# Mutating an antibody Fv against a DUF721 domain-containing protein

The target was a DUF721 domain-containing protein from a Saprospiraceae bacterium: MIRKHNDQPLKEILQEWIKSRKMENRLNLSRIREVWSEEMGTSINQYTREMKIIRRKLFIAIDSAPLREELHLNRDKIRVRMNAALGEEYLEEVVVRG

The starting Fv, with its heavy chain (HC) and light chain (LC) each numbered sequentially, was: VH: QVQLVQSGAEVKKPGASVKVSCKASGYTFTDYPISWVRQAPGQGLEWMGVIFPGGDTTYAQKLQGRVTMTTDTSTSTAYMELRSLRSDDTAVYYCARTLMGATRVWGQGTTVTVSS VL: DIQMTQSPSSLSASVGDRVTITCRASEDIGFWLSWYQQKPGKAPKLLIYAADNLETGVPSRFSGSGSGTDFTLTISSLQPEDFATYYCQQGYKGPTFGQGTKLEIK

Co-folded model of the target and the binder:
Amino acid sequence: MIRKHNDQPLKEILQEWIKSRKMENRLNLSRIREVWSEEMGTSINQYTREMKIIRRKLFIAIDSAPLREELHLNRDKIRVRMNAALGEEYLEEVVVRG
Amino acid sequence: QVQLVQSGAEVKKPGASVKVSCKASGYTFTDYPISWVRQAPGQGLEWMGVIFPGGDTTYAQKLQGRVTMTTDTSTSTAYMELRSLRSDDTAVYYCARTLMGATRVWGQGTTVTVSS
Amino acid sequence: DIQMTQSPSSLSASVGDRVTITCRASEDIGFWLSWYQQKPGKAPKLLIYAADNLETGVPSRFSGSGSGTDFTLTISSLQPEDFATYYCQQGYKGPTFGQGTKLEIK
């Protein structure tokens, strides 16, 4: 059978790929939030306002300036630990912001 | 200069309560929680709990129900109250400023002696 | 609770010696380990945090290593002022301290 109609299947394949990527992002973020809550202790969790993943970068909003500085200095340790929890090298970078 | 200055030594009888103060200076009080750690004579360090400037607390399980930690942000002061004192509560009590699970700044310690 | 076991409980060493103190956690604590020095009558002093980060103002002869469950504090060339009791502490879940290691200098 010869394939002849690429415009409809291509649009549907692209939409499914986008949905799959969004689902992966949500699942990984959920796992990372769980690990963060468990591993960073009461101090860090109390100052953590928001976490999100954009293009394999973990963004963490921290409400304490001295804590932001220390987390920034240790961001590669955080990246390694979170990736270990995901079971793969998913995060490329950790970014700590105010 | 960053400092934590604690209230003076206390001598108490069993069943009484003690309230230790910890005055912070040299930094923005609301950027750090305050932990309390005690050390009985000849013994190691024992974590008691932590209080955040907004009033949230977490206590060591063995002390739950007997300890209350508070802050007064207008005076940059933390307080720890331990009730129903027993002889094995005799210790030096430290307040400490904690960051990233580590305790970088310690008060000078407050000796509490519980004896009949 | 996470138990922190230090080894040895005490040791004697000479000025100039290399000294190692170990700390074992009862479960994986990642890199959330700190080391403290305490001299008699004084509050503890932070030496190492996040397993291997040297605290500002601490001499470079002190170093930390390890991750997961096994951690080491090393003093590369012991000085007379280093006699003290050393404690490890996990900051992962409900902080707990090791029982301490007393270092005596001959």
């Amino acid at each position: 059978m010869i394939r002849k109609h690429n415009d409809q299947p291509l649009k549907e394949i692209l939409q499914e790929w986008i949905k799959s990527r969004k689902m992966e992002n949500r699942l990984n973020l959920s796992r990372i939030r769980e690990v963060w809550s468990e591993e960073m202790g009461t101090s860090i969790n109390q100052y953590t306002r928001e976490m999100k993943i954009i293009r394999r970068k973990l963004f963490i909003a921290i409400d304490s300036a001295p804590l932001r500085e220390e987390l920034h200095l240790n961001r590669d340790k955080i990246r390694v630990r979170m990736n270990a929890a995901l079971g793969e090298e998913y995060l490329e970078e950790v970014v700590v912001r105010g | 200069q960053v400092q934590l200055v604690q209230s003076g030594a206390e001598v108490k009888k069993p069943g009484a309560s003690v309230k230790v103060s910890c005055k912070a200076s040299g930094y923005t009080f609301t950027d750090y929680p305050i932990s309390w750690v005690r050390q009985a004579p000849g013994q190691g360090l024992e974590w008691m709990g932590v209080i955040f400037p907004g009033g949230d607390t977490t206590y060591a399980q063995k002390l739950q129900g007997r300890v209350t930690m508070t802050t007064d942000t207008s005076t940059s002061t933390a307080y720890m109250e331990l009730r129903s004192l027993r002889s094995d509560d005799t210790a030096v009590y430290y307040c400490a400023r904690t960051l990233m699970g580590a305790t970088r700044v310690w008060g000078q310690g407050t000796t509490v002696t519980v004896s009949s | 609770d996470i138990q922190m076991t230090q080894s040895p409980s005490s040791l004697s060493a000479s000025v100039g010696d290399r000294v190692t103190i170990t700390c074992r956690a009862s479960e994986d604590i990642g890199f959330w380990l700190s080391w403290y020095q305490q001299k008699p009558g004084k509050a503890p002093k932070l030496l190492i945090y996040a397993a291997d980060n040297l605290e500002t103002g601490v001499p470079s002869r002190f170093s930390g290593s390890g991750s997961g469950t096994d951690f080491t504090l090393t003093i590369s060339s012991l000085q007379p002022e280093d006699f003290a009791t050393y404690y490890c502490q996990q900051g992962y879940k409900g902080p707990t301290f090791g029982q301490g290691t007393k270092l005596e200098i001959k």

Every structure and outcome here was computed, and none was confirmed by experiment.

## 1. HC F52T

Predicted affinity following HC F52T turned out higher. In CDR-H2, the phenylalanine had lain against target Thr42, Ser43, Gln46 and Tyr47. Threonine touched only Gln46 but hydrogen-bonded to it, while HC Pro33 gained contact with target Ser43. A smaller side chain may have let the loops settle more comfortably against this helix. This candidate became the best design so far.

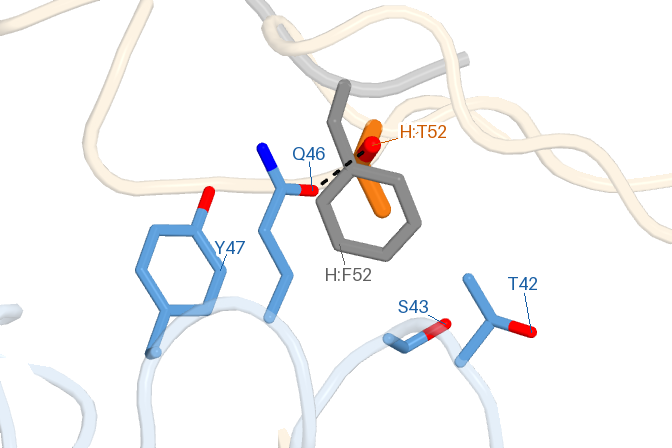
HC F52T beside target Thr42, Ser43, Gln46 and Tyr47, with the old side chain gray, the new one orange and target residues blue. Dashes in these pictures mark polar contacts in a single prediction; the text goes by what most predictions agree on, which may be fewer bonds.

## 2. LC F31M and LC Y49Q

For LC F31M with LC Y49Q, the computed binding verdict was unfavorable. Methionine in CDR-L1 kept the phenylalanine's contacts with target Lys77 and Ile78. In the framework, LC Tyr49 had both packed against target Glu70 and hydrogen-bonded to it, whereas glutamine only grazed Glu70 and Asn74.

HC Asp31 and HC Pro33 lost contacts too. Losing the tyrosine was a plausible cause, but the pairing left the blame uncertain. Neither mutation was kept.

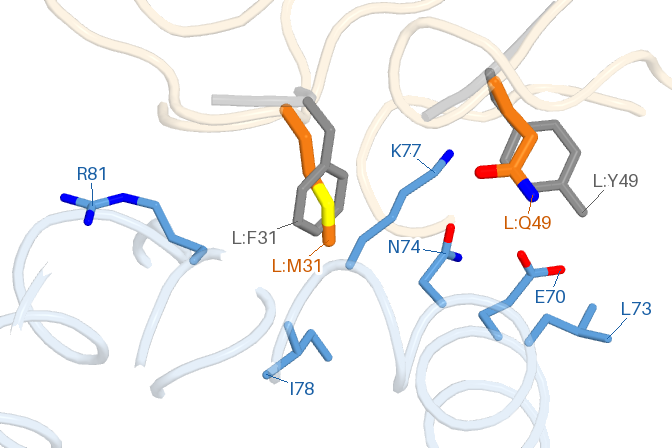
LC F31M and LC Y49Q with target Glu70, Asn74, Lys77, Ile78 and Arg81.

## 3. HC T52V and LC Y92K

Together, HC T52V and LC Y92K were a predicted upgrade to binding. Valine resembles threonine in shape but has a methyl in place of the hydroxyl. It gave up the hydrogen bond to target Gln46 and packed against Ser43, Gln46 and Tyr47, suggesting that a compact nonpolar group suited this spot. HC Asp56 gained a backbone hydrogen bond to target Gln46, while LC Trp32 lost touch with target Ile44.

In CDR-L3, lysine preserved the tyrosine's contact with target Glu39, although it brought a positive charge near target Arg81. Neither mutation could be credited alone, and both were carried forward in the new best design so far.

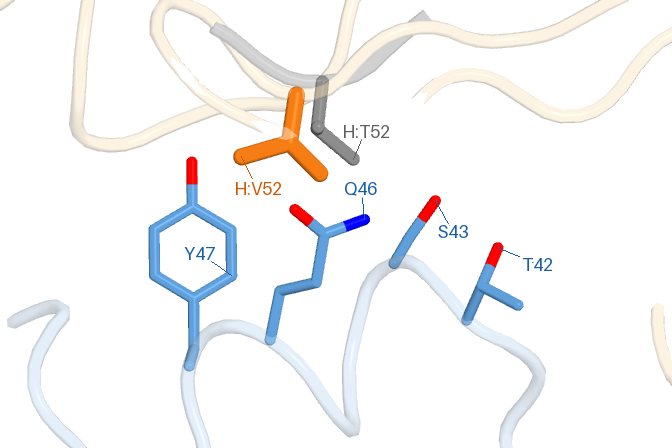
HC T52V with target Thr42, Ser43, Gln46 and Tyr47.

## 4. HC T30L

The HC T30L change was neutral for predicted binding. This CDR-H1 residue hydrogen-bonded to target Tyr47 through its backbone, which leucine did just as threonine had. The side chain seemed to matter little, and threonine stayed.

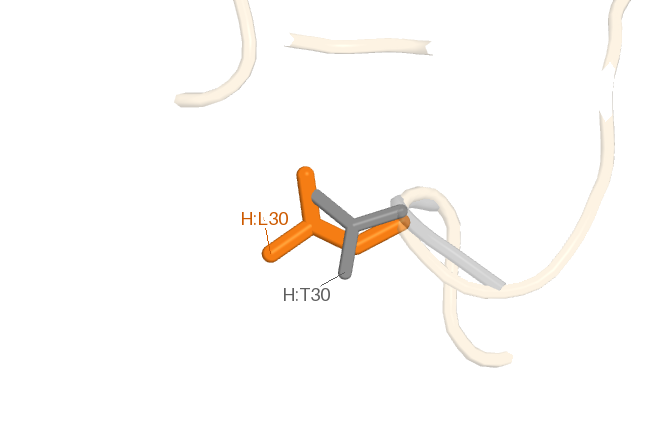
HC T30L, with no target residue close enough to be drawn.

## 5. HC V52D

Relative to the best design so far, HC V52D made the modelled interaction weaker. Aspartate hydrogen-bonded to target Gln46 and packed against it, but lacked valine's contacts with Ser43 and Tyr47. CDR-H1 also lost backbone hydrogen bonds, from HC Thr30 and HC Tyr32 to target Tyr47 and from HC Asp31 to target Ser64.

Threonine had also bonded to Gln46, so that bond evidently did not decide the outcome. A charged carboxylate is costly to pull out of water and may have unsettled the neighboring loop. Valine was retained.

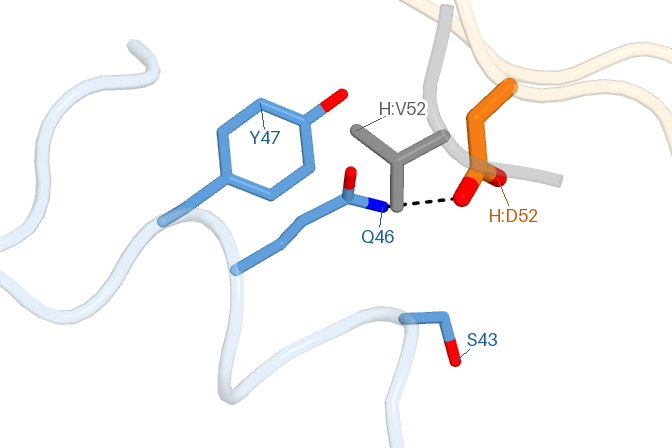
HC V52D with target Ser43, Gln46 and Tyr47.

## 6. HC G55Y

With HC G55Y, expected affinity held steady. The CDR-H2 glycine had hardly reached target Gln46, while tyrosine packed against it and hydrogen-bonded to its backbone. HC Asp31 and LC Trp32 gained contacts as well.

However, HC Asp56 stopped packing against target Gln46, HC Thr58 lost its hydrogen bond to target Thr42, and HC Arg104 lost its salt bridge to target Glu70. Gains and losses may have cancelled, and the mutation was not adopted.

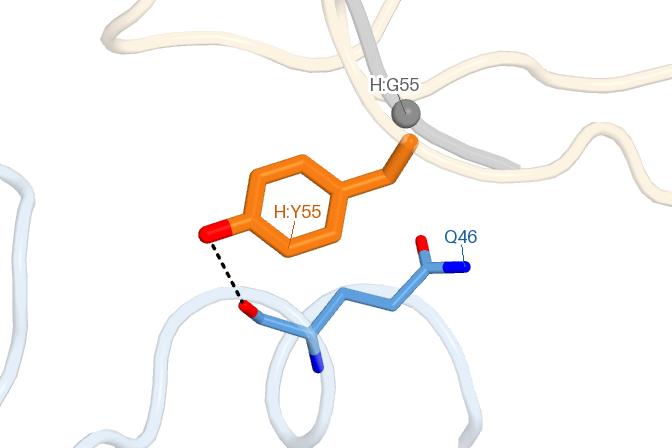
HC G55Y with target Gln46.

## 7. HC Y32H

Predicted affinity after HC Y32H was essentially unchanged. Like tyrosine, histidine rested against target Pro66 and kept the backbone hydrogen bond to target Tyr47. Either flat ring appeared adequate for covering the proline from CDR-H1, so tyrosine remained.

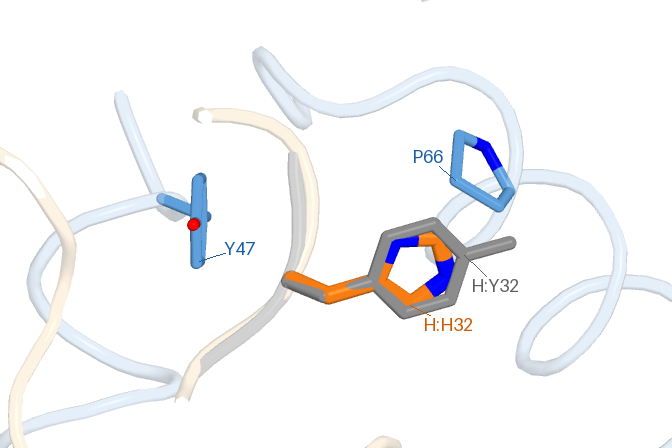
HC Y32H with target Tyr47 and Pro66.

## 8. LC K93S

For LC K93S, the predicted verdict was neutral. The CDR-L3 lysine had only brushed target Glu38, and serine made no lasting contact. Despite their opposite charges, the lysine and glutamate had apparently contributed little as a pair. The best design so far stood.

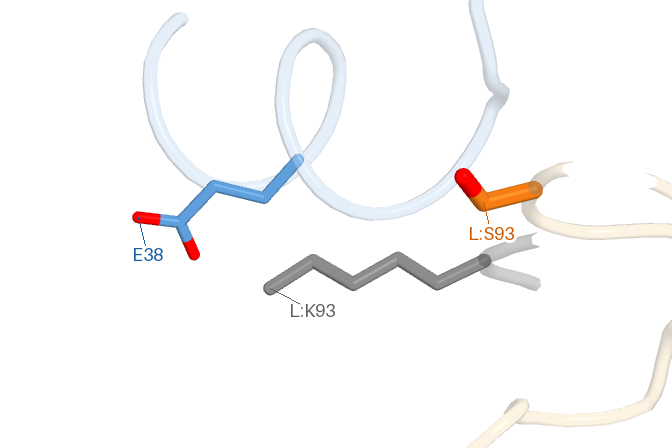
LC K93S with target Glu38.

## 9. HC T58N and HC L99K

The combination of HC T58N and HC L99K was a large downgrade to predicted binding. Asparagine preserved threonine's hydrogen bond from CDR-H2 to target Thr42. In CDR-H3, lysine touched target Pro66, Leu67 and Glu70 as leucine had, and added a salt bridge to Glu70. Elsewhere, LC Trp32 gained contacts and HC Asp56 lost its packing against target Gln46.

The contacts alone did not explain such a drop. Burying a charge beside the nonpolar proline and leucine may have cost more than the salt bridge returned, although the lysine was not tested alone. Both mutations were discarded.

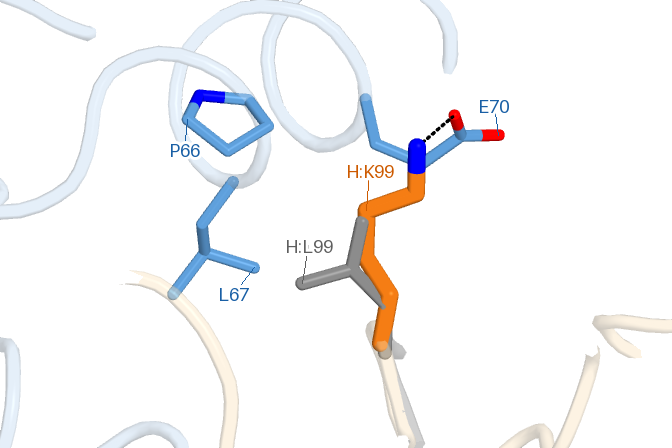
HC L99K with target Pro66, Leu67 and Glu70.

## 10. HC R104I

The HC R104I change left computed binding about the same. The CDR-H3 arginine had formed a salt bridge with target Glu70, whereas isoleucine made no steady contact, and HC Asp56 again stopped packing against target Gln46. Water competes well for exposed charges, which might explain why the bridge was dispensable. Arginine stayed in place.

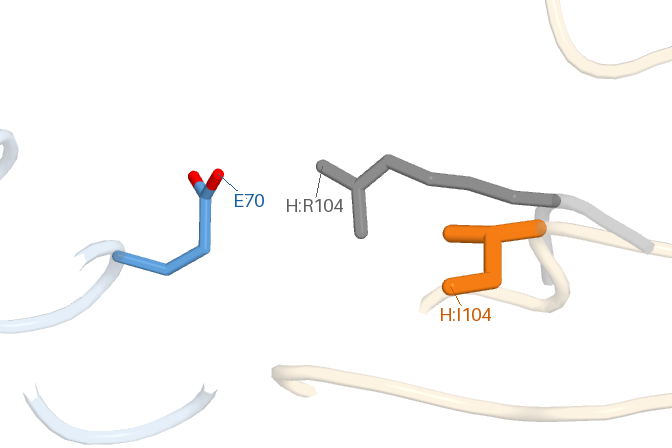
HC R104I with target Glu70.

## 11. HC G55E and LC Y49F

Compared with the best design so far, HC G55E plus LC Y49F weakened the predicted interaction. Glutamate packed against target Gln46, which glycine had barely reached, but HC Asp56 lost both its packing and its backbone hydrogen bond there. Phenylalanine lay against target Glu70 and Leu73, yet without tyrosine's hydroxyl it could not hydrogen-bond to Glu70.

New contacts from HC Asp31, LC Phe31 and LC Trp32 did not rescue the candidate, and it was dropped. As in candidate 2, losing the LC Tyr49 hydrogen bond accompanied a decline, but a second mutation again clouded the cause.

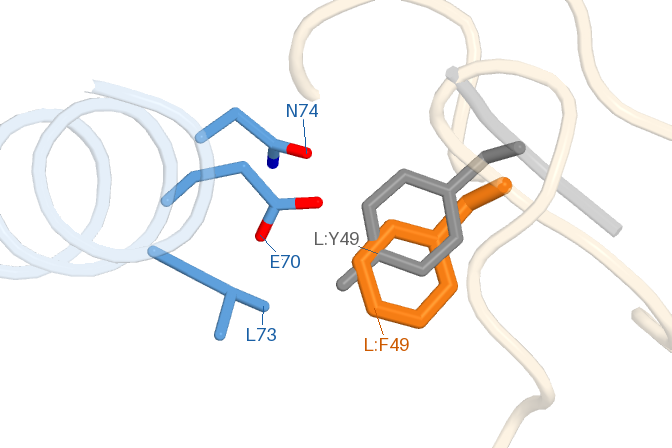
LC Y49F with target Glu70, Leu73 and Asn74.

## 12. HC G55I

When the binder carried HC G55I, its modelled affinity stayed level. Isoleucine packed against target Gln46, while HC Asp56 lost its packing and backbone hydrogen bond to that residue. HC Asp31 and LC Trp32 gained contacts, and HC Pro33 came away from target Ser43.

Every side chain tried in place of this glycine had displaced HC Asp56 packing, suggesting that the neighbors competed for the same glutamine. Glycine was kept.

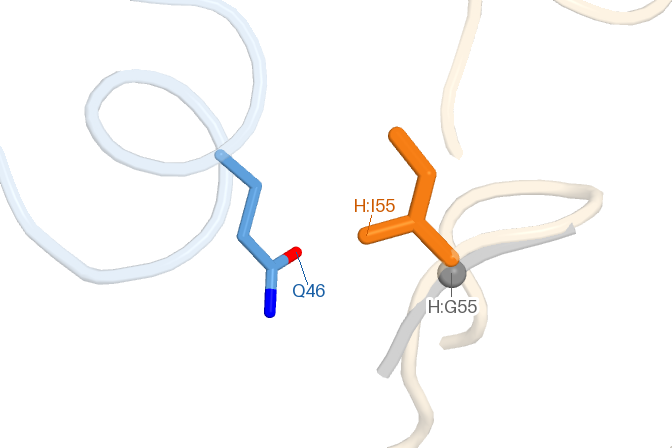
HC G55I with target Gln46.

## 13. LC K92T

Expected affinity following LC K92T came out about the same. Threonine maintained contact with target Glu39 and removed the like-charge encounter with target Arg81. Tyrosine, lysine and threonine had all reached Glu39, so a positive charge did not seem necessary here. Lysine remained in the design.

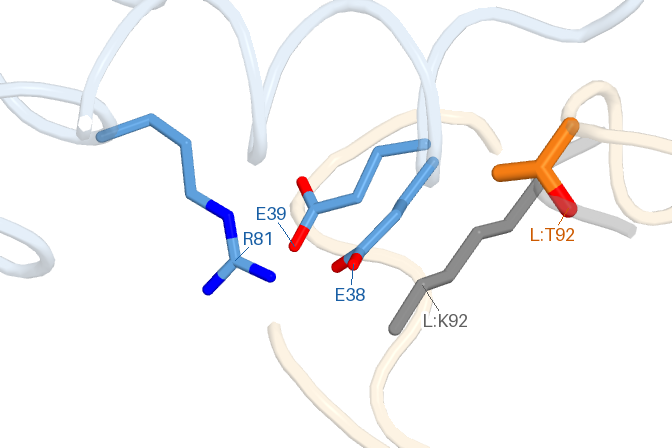
LC K92T with target Glu38, Glu39 and Arg81.

## 14. HC V52H and LC G30D

For HC V52H with LC G30D, the predicted verdict was strongly unfavorable. HC Val52 had nestled against target Ser43, Gln46 and Tyr47, and LC Gly30 in CDR-L1 had just skimmed target Arg81. The mutated Fv could not be placed reliably on the target, so no new contacts could be read.

A bulky, polar histidine may have fitted poorly, or replacing the flexible glycine may have strained its loop. Neither mutation went forward.

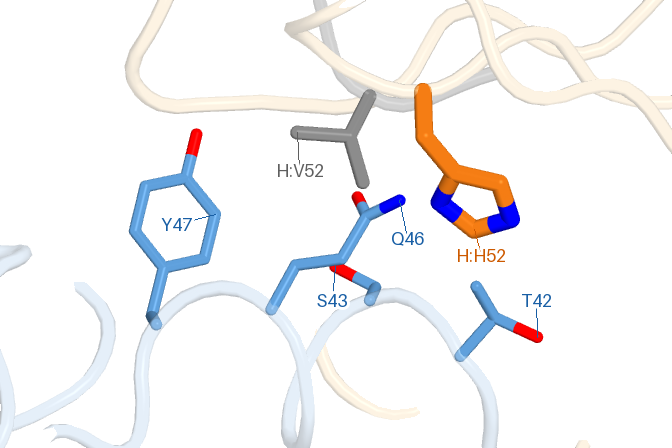
HC V52H with target Thr42, Ser43, Gln46 and Tyr47.

## 15. LC W32F

LC W32F was an upgrade to predicted binding. The CDR-L1 tryptophan had packed against target Met40, while the smaller phenylalanine reached both Met40 and Ile44. LC Lys92 also gained hydrogen bonds to the backbone of target Glu38 and Thr42, the latter through its own backbone. HC Pro33 lost contact with target Ser43, and HC Thr58 lost its bond to target Thr42.

Tryptophan had touched Ile44 in several candidates without a benefit, so that contact was unlikely to be the whole explanation. The smaller ring may have fitted the hydrophobic patch while letting CDR-L3 approach more closely. This candidate became the best design so far.

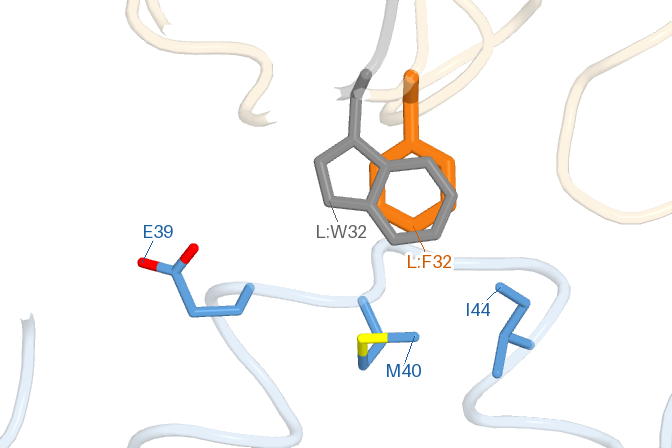
LC W32F with target Glu39, Met40 and Ile44.

## 16. HC D56T

The HC D56T change hurt predicted binding. Threonine kept this CDR-H2 position's backbone hydrogen bond to target Gln46 and replaced aspartate's packing with a side-chain hydrogen bond. HC Pro33 and HC Thr58 recovered their contacts.

Farther away, HC Met100 lost contact with target Leu67, LC Phe31 with target Arg81, and LC Lys92 with the backbone of target Glu38. The local gains may have shifted the Fv at the expense of the wider interface. Aspartate was retained.

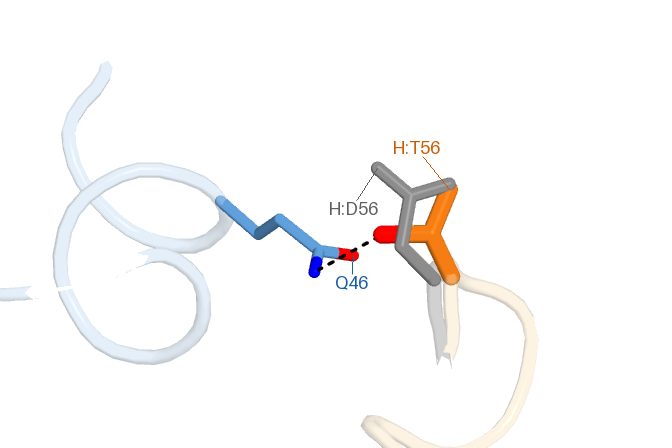
HC D56T with target Gln46.

## 17. HC L99A

Relative to the best design so far, HC L99A made the computed interaction much weaker. Leucine had packed against target Pro66, Leu67 and Glu70, while alanine scarcely reached the last two. HC Met100 also lost target Leu67, and LC Tyr49 lost its hydrogen bond to target Glu70.

Together with the lysine in candidate 9, this suggested that the site needed both bulk and nonpolar character. Leucine stayed.

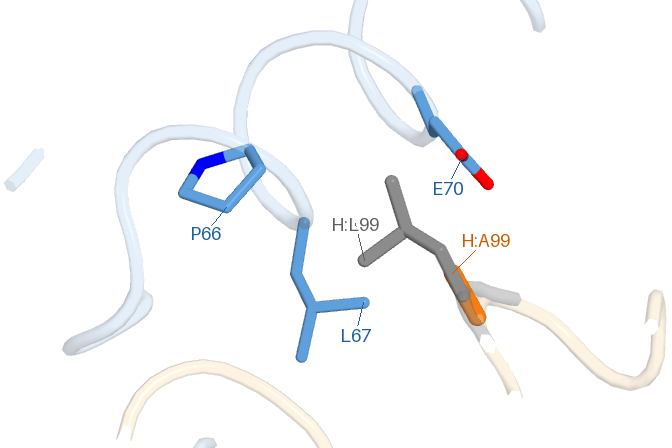
HC L99A with target Pro66, Leu67 and Glu70.

## The final design

Candidate 15 was the best overall, carrying HC F52V, LC W32F and LC Y92K. It had a confidently modelled interface and was predicted to bind far better than the starting Fv.

Its sequence was: VH: QVQLVQSGAEVKKPGASVKVSCKASGYTFTDYPISWVRQAPGQGLEWMGVIVPGGDTTYAQKLQGRVTMTTDTSTSTAYMELRSLRSDDTAVYYCARTLMGATRVWGQGTTVTVSS VL: DIQMTQSPSSLSASVGDRVTITCRASEDIGFFLSWYQQKPGKAPKLLIYAADNLETGVPSRFSGSGSGTDFTLTISSLQPEDFATYYCQQGKKGPTFGQGTKLEIK

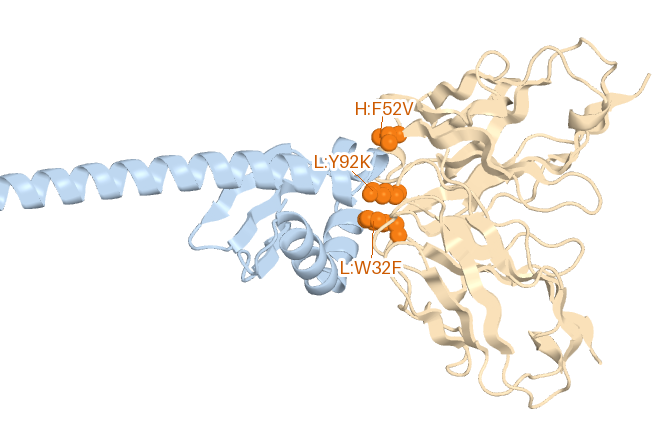
The final complex, with the target pale blue, the binder pale orange and side chains that differ from the start shown as orange spheres.

## What this target wants from a binder

The predictions favored well-sized nonpolar side chains at three sites. HC Leu99, alongside HC Met100, covered the target helix around Pro66, Leu67 and Glu70. Compact HC Val52 fitted against target Ser43, Gln46 and Tyr47, and LC Phe32 suited target Met40 and Ile44 better than tryptophan did.

Around these sites, the predictions favored keeping HC Asp56 beside target Gln46 and, less certainly, the LC Tyr49 hydroxyl for target Glu70. CDR-H1 held target Tyr47 and Ser64 largely through backbone hydrogen bonds. On the light chain, Asp28 and Asp52 paired with target Arg81 and Lys77, and Asn53 bonded to target Asn74 and Lys77, though none of these was mutated. The substitutions tried singly at HC 30, 32, 55 and 104 and at LC 92 and 93 made little difference.

The predictions argued against shrinking HC Leu99 or putting aspartate at HC 52. Lysine at HC 99 and histidine at HC 52 were also suspect, although each was seen only alongside another mutation. Above all, they gave no reason to sacrifice a snug nonpolar fit for an extra hydrogen bond or salt bridge.